Substitutions in a nanobody against a putative ATP-dependent zinc protease domain-containing protein

The starting design was a 121-residue nanobody that used all three CDRs and a little framework to meet its target, a putative ATP-dependent zinc protease domain-containing protein (possibly just one domain of it). All structures and effects on binding described here came from a prediction model, not from laboratory experiments.

Target sequence: MEERLVIGLVEKVLLENGKEYYAKVDTGADSSSIDKNLVDKLGEKEIISHKMIRSALGRHRRAAILLEIEFKGKKFLEKFTISDRSNLKFKILVGKDILQKEKFLIDPCIERKI

Starting nanobody sequence: QVQLQESGGGLVQAGGSLRLSCAASGTTEPILLMGWYRQAPGKEREFVAAITDRGNTFYADSVKGRFTISRDNAKNTVYLQMNSLKPEDTAVYYCAVRLRSLRTFSRERYWGQGTQVTVSS

Predicted starting complex, target first:
């Protein structure tokens, strides 16, 4: 029987460079994203799509990558849109695409560490 | 060492179909990701499609609805069914795989030699 993983609103994830980052979990975001400067610190990067993304700054064409992340003792291969999050608190955002694909359960009572 | 054998390329008229295959051998490790990239003359290599060992698929926007990726885990083989081909699909198509590492992140990628696909108008 496959159990659905319970996650909080902020999760600590391990990336390919061996470093931990905090990811914001956002049920209001259609897609997941990662900061451009953080991607530059990782090894090989595979551009798998370009999407037109509407934001407060207008319409943008953005690349997406497949990135393996680890959290709660499990590894996940996930798609992230690359965006400029340099001035944001969270460099990684987990949106509905990952939440629905992995069927995570969200418990907002789980401790937020930032 | 991982070896990739591609097949199925060739010359086809616009609107036609081709099916690419790529068999991976030389590893006892599970294969996390199998996929296809392509490179046209004078252009950068671009992603086409990929499929995970769990069956999740990813497609470039330019091929969605026309190309279908599948894999046979028992044979370590990935397939790309290419329908409704356009001259813009002309390129060398490269098979690529990433092995799954249970202890570390899966960073090693292996590439095939490529197979030419030519779509005439």

Residues are numbered sequentially along each chain, not by an antibody scheme. In CDR3, the binder's R98 and R109 paired with target glutamates, S101, T104 and S106 hydrogen-bonded to the target's strands, and F105 lay across a broad patch of its surface. The binder's L32, L33, F47 and F58 covered a hydrophobic area formed by the target's I48, L66 and L77, while R54 and N56 in CDR2 reached a target helix at E102 and K101. Each mutant was made from, and compared with, the best design so far, called the incumbent.

The first mutant was R98H. This CDR3 arginine formed salt bridges with E16 and E46, both in target loops. The substitution was predicted to weaken binding. The mutant could not be placed on the target with confidence, so its contacts were unknown, but histidine is shorter and mostly uncharged and probably could not bridge the glutamates.

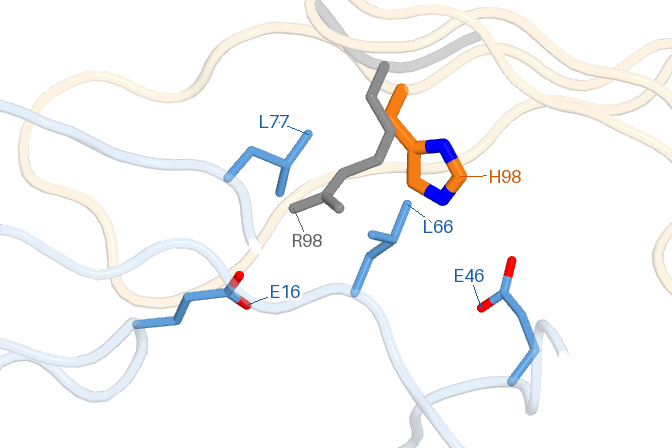
R98H near the target's E16, E46, L66 and L77, with the old side chain in gray, the new one in orange and target residues in blue. These views use one predicted model apiece and draw its polar contacts as dashes; the text goes by what most predictions agree on, which may be fewer bonds.

R107N replaced a CDR3 arginine that rested against the target's E16. This mutant was expected to be a weaker binder. It had no reliable pose either. A long, positive side chain may suit these acidic surroundings better than a short, neutral one, even without a salt bridge.

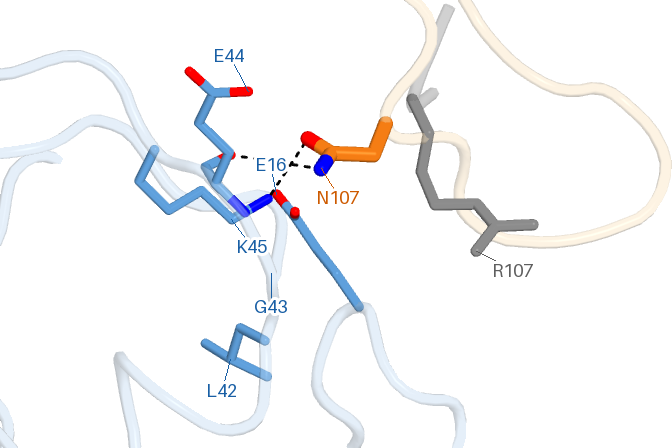
R107N with the target's E16 and the stretch from L42 to K45.

R98N returned to the arginine that bridged the target's E16 and E46. Binding was predicted to be greatly diminished, and no dependable pose emerged. Like histidine, asparagine lacks arginine's reach and full charge, which suggested that this design relied on those properties at position 98.

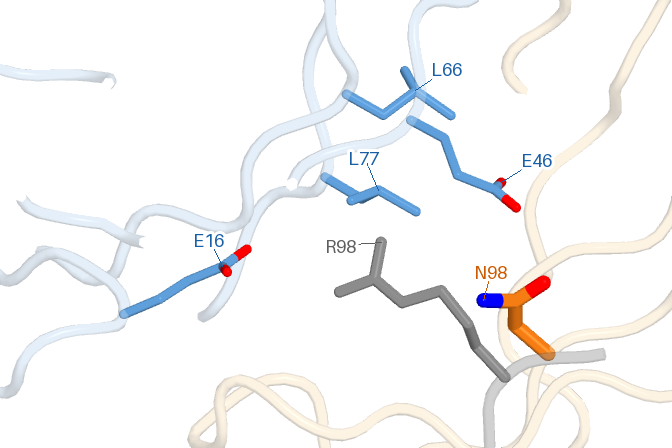
R98N with the target's E16, E46, L66 and L77.

R98N/S101G/R109A combined that substitution with two more in CDR3. The binder's S101 made a backbone hydrogen bond to the target's K75, and R109 formed salt bridges with the target's E44 and E46. The mutant was predicted to bind far more weakly, and its placement was uncertain. Since R98N alone had a large predicted cost, little could be learned about the other two.

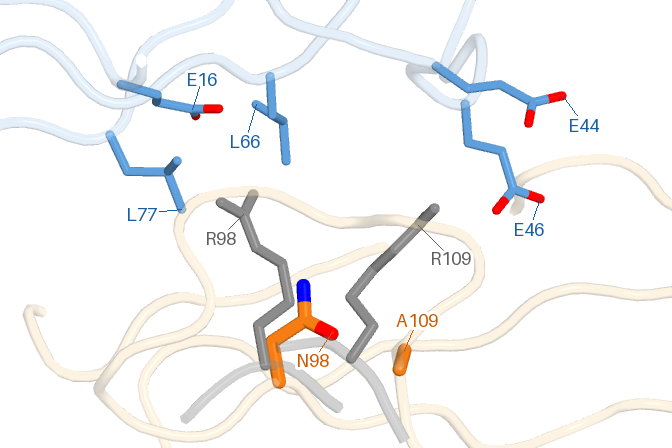
R98N and R109A with the target's E16, E44, E46, L66 and L77.

S106T added a methyl group to a CDR3 serine that held the target's strand residue E68 through both backbone and side-chain hydrogen bonds. The change was predicted to be damaging. The threonine kept no steady contact, and although the binder's Y37 gained the target's E46, F58 lost the target's I48 and R109 lost its E44. A branched side chain perhaps did not fit the close approach that the hydrogen bonds required.

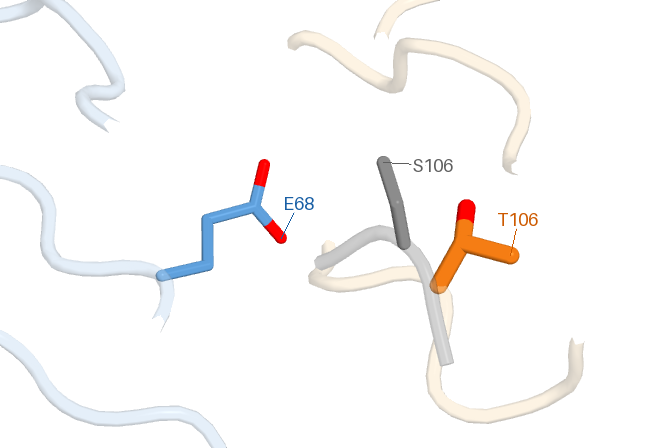
S106T beside the target's E68.

T52D altered a CDR2 threonine that only grazed the target's L77. It was predicted to strengthen binding, and the mutant became the incumbent. The aspartate lightly touched the target's L77 and K101, while the binder's R109 stopped lying against the target's E44. No salt bridge appeared at position 52, so the likely benefit was a looser attraction between the new negative charge and the target lysine.

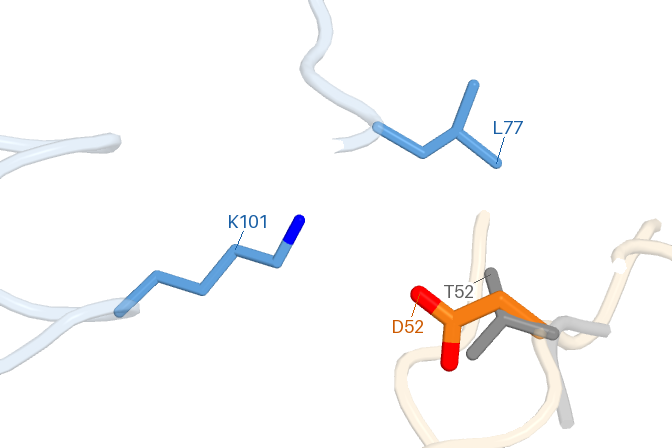
T52D with the target's L77 and K101.

Next came N56D/R107K/R109Q. In the incumbent, N56 of CDR2 lay against the target's K101, while in CDR3, R107 brushed the target's E16 and R109 rested on its E46. This mutant was expected to be a stronger binder, and all three substitutions were carried forward with T52D. D56 added a salt bridge to K101, despite sitting close to the target's like-charged E102. K107 still brushed E16, Q109 had no steady partner, and the binder's L33 left the target's L66. The salt bridge was a plausible source of the gain, but no mutant isolated it.

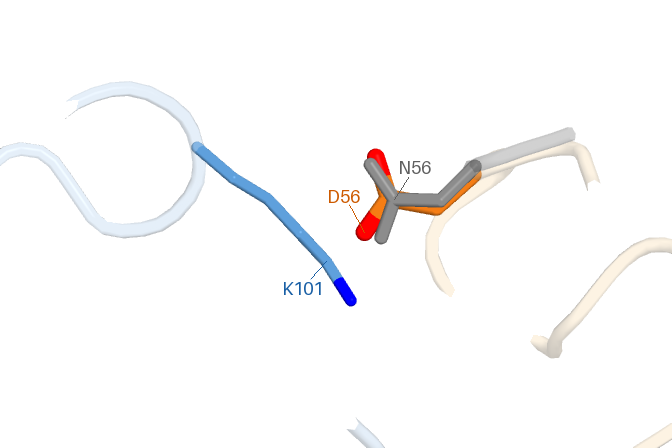
N56D beside the target's K101.

D52R reversed the charge of the CDR2 aspartate, which now just skimmed the target's L77. The mutant was predicted to bind much more weakly and could not be positioned reliably. A bulky positive residue was probably a poor neighbor for the target's K101 and the binder's own R54.

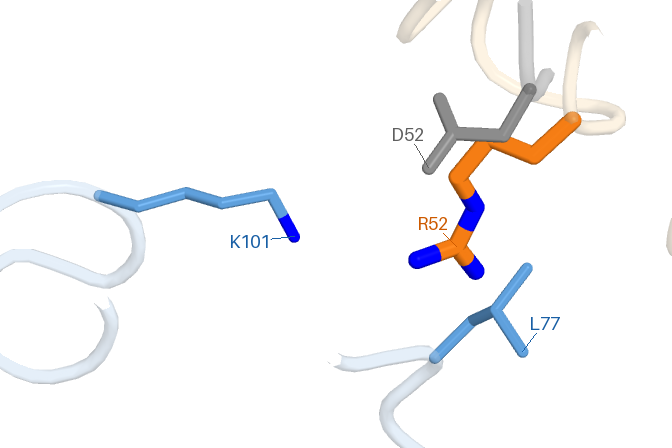
D52R with the target's L77 and K101.

F105L changed the CDR3 phenylalanine that spanned the target's L14, L15, E16, E68, I69 and E70. It was predicted to be severely damaging. Leucine retained only E16, and the binder's neighboring T104 lost its backbone hydrogen bond to the target's K75. Elsewhere, the binder's L33 and D52 settled against the target's L66 and L77, respectively, and R54 came near the like-charged target K101. Hydrophobicity alone seemed insufficient at position 105, where a broad, flat ring could cover both strands.

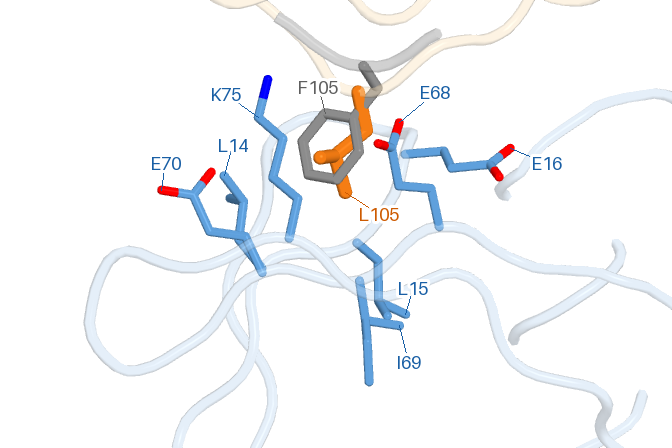
F105L with the target's L14 to E16, E68 to E70 and K75.

E29L/T104R/F105L altered the same phenylalanine along with T104, whose backbone bonded to the target's K75, and E29 in CDR1, which had no steady contact. The combination was predicted to diminish binding. The pose shifted, leaving L29 and R104 without steady partners and L105 just reaching the target's E16 and N17. The binder's S101 and S106 lost their hydrogen bonds, while L32 found the target's E68, and L33 and R98 found its L66. Loss of the ring may again have loosened CDR3, though the contacts did not clearly explain why the cost was smaller than for F105L alone.

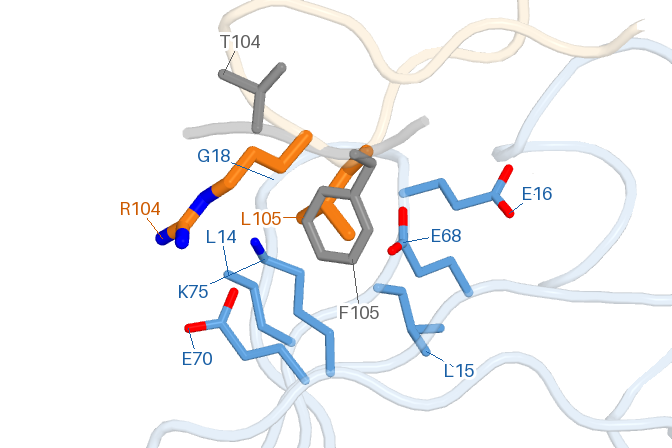
T104R and F105L with the target's L14 to E16, G18, E68, E70 and K75.

L33Y/F58L/F105I touched every CDR. The binder's L33 lay on the target's L77, F58 on its L66, and F105 across the two-strand patch. This mutant was expected to be a far weaker binder, and it had no trustworthy pose. Isoleucine may have shared leucine's shortcoming at position 105, but either of the other changes could also have contributed.

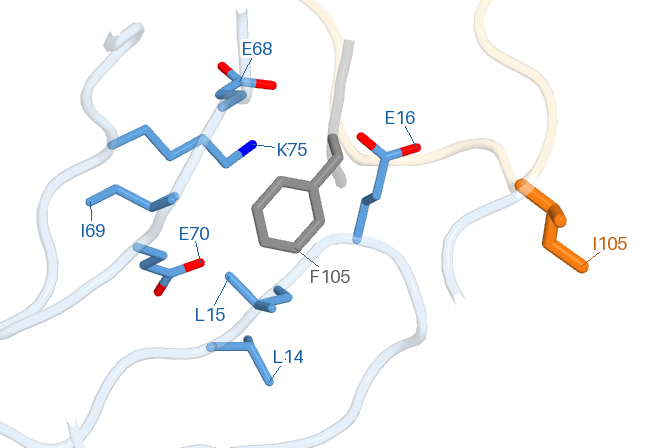
F105I, with the mutant laid onto the earlier design's pose, near the target's L14 to E16, E68 to E70 and K75.

D52T/R103G/K107R restored two starting residues and removed a CDR3 side chain. The binder's D52, R103 and K107 had made only slight contact with the target's L77, K75 and E16, respectively. Together the substitutions were predicted to weaken binding greatly. T52 and G103 kept those slight contacts, R107 hydrogen-bonded to the backbone of E16, and the binder's L33 regained the target's L66, but S106 lost its side-chain bond to the target's E68. The missing charge at position 52 and a more flexible CDR3 were both possible causes.

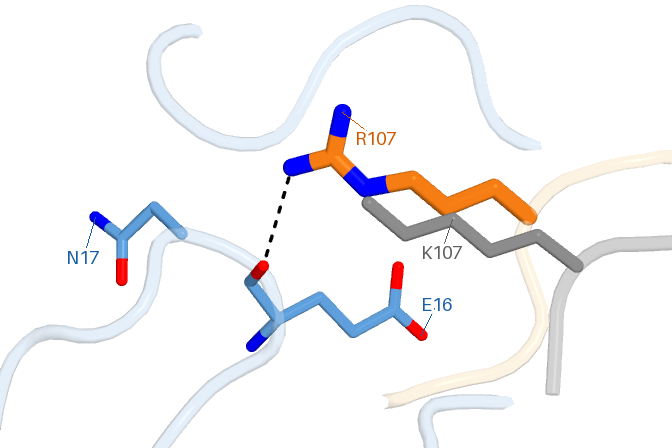
K107R with the target's E16 and N17.

D52N kept the shape of the aspartate at the edge of the target's L77 while removing its charge. Binding was predicted to be sharply diminished. The asparagine still skimmed L77, but the binder's R54 came close to the target's K101, and S106 lost its hydrogen bonds to the target's E68. With threonine, arginine and asparagine all faring worse than aspartate, the negative charge appeared to matter, perhaps by easing repulsion between R54 and K101.

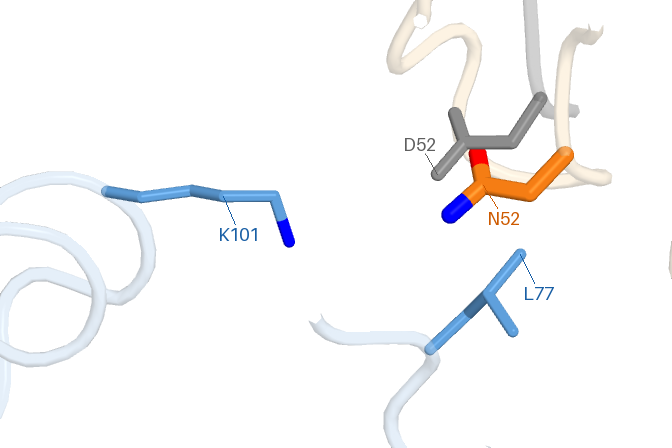
D52N with the target's L77 and K101.

F58N put a small polar residue in place of the CDR2 ring that lay on the target's L66. The mutant was predicted to bind far more weakly. N58 touched the target's I48 and hydrogen-bonded to its K79, and the binder's L33 moved onto L66. These new contacts probably could not repay the loss of a large nonpolar surface against a hydrophobic patch.

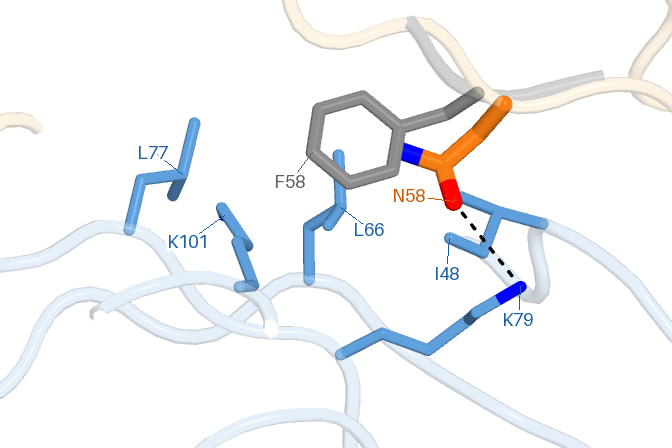
F58N with the target's I48, L66, L77, K79 and K101.

In R54I/S101T/R103K, the binder's R54 had formed a salt bridge with the target's E102, S101 had a backbone bond to the target's K75, and R103 grazed that same lysine. The set was predicted to be highly damaging. In a shifted pose, I54 and K103 had no steady contacts and T101 only brushed the target's E16. The binder's T104 lost its bond to K75 and F105 slipped off the target's L14 and L15, although L32, L33 and D52 gained contacts. Anchors in both CDR2 and CDR3 had given way, and no single substitution could be blamed.

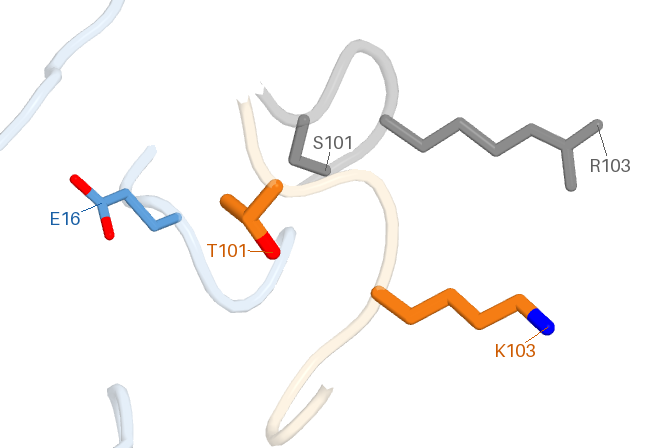
S101T and R103K, with the old binder laid onto the new pose, near the target's E16.

L32N/D56N/S106V changed the CDR1 leucine on the target's L77, the CDR2 aspartate paired with its K101, and the CDR3 serine bonded to its E68. The result was expected to be a much weaker binder, with no dependable pose. Each substitution removed chemistry that matched its partner (a nonpolar side chain, a charge and a hydroxyl), so any of them could have been responsible.

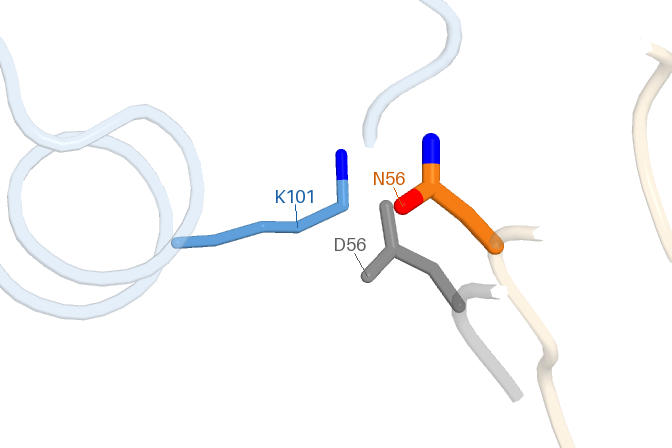
D56N beside the target's K101.

The best design overall was T52D/N56D/R107K/R109Q. It was predicted to bind much more tightly than the starting nanobody, although its modelled interface was only moderately confident.

Final nanobody sequence: QVQLQESGGGLVQAGGSLRLSCAASGTTEPILLMGWYRQAPGKEREFVAAIDDRGDTFYADSVKGRFTISRDNAKNTVYLQMNSLKPEDTAVYYCAVRLRSLRTFSKEQYWGQGTQVTVSS

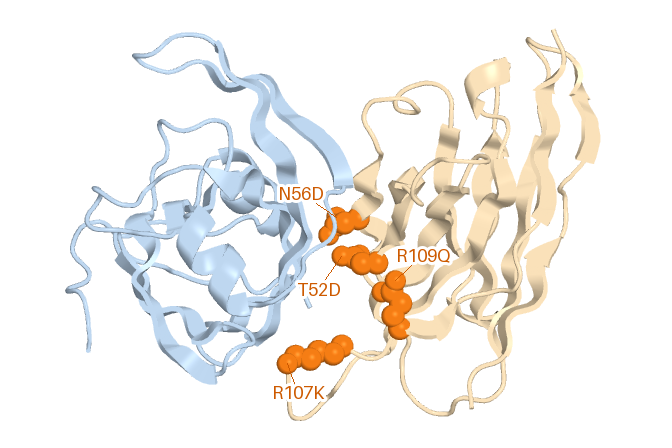
The whole final complex, with the target in pale blue, the binder in pale orange and the side chains that differ from the start as orange spheres.

For this target, the predictions favored a CDR3 with phenylalanine at position 105 covering the target's L14 to E16 and E68 to E70, a small serine at 106 bonding to its E68, and backbone bonds from binder positions 101 and 104 to its K75. They also favored nonpolar cover for the target's I48, L66 and L77, supplied in the final model by the binder's F47, F58, and L32 with L33, respectively. Facing the target helix, the preferred CDR2 had aspartate at 52, aspartate at 56 paired with the target's K101, and arginine at 54 paired with its E102, though 54 and 56 were never changed alone. The binder's R100 added a salt bridge to the target's E68, and framework residues Y37 and D61 met the target's E46 and its S49 and H50, respectively.

Arginine at binder position 98 looked worth keeping, although its salt bridges were not among the final model's main contacts. Position 107 fared better with a long positive residue than with asparagine, whereas the best design managed without a charge at 109. The predictions argued against a neutral or positive residue at 52, a small polar one at 58, an aliphatic one at 105 and a branched one at 106.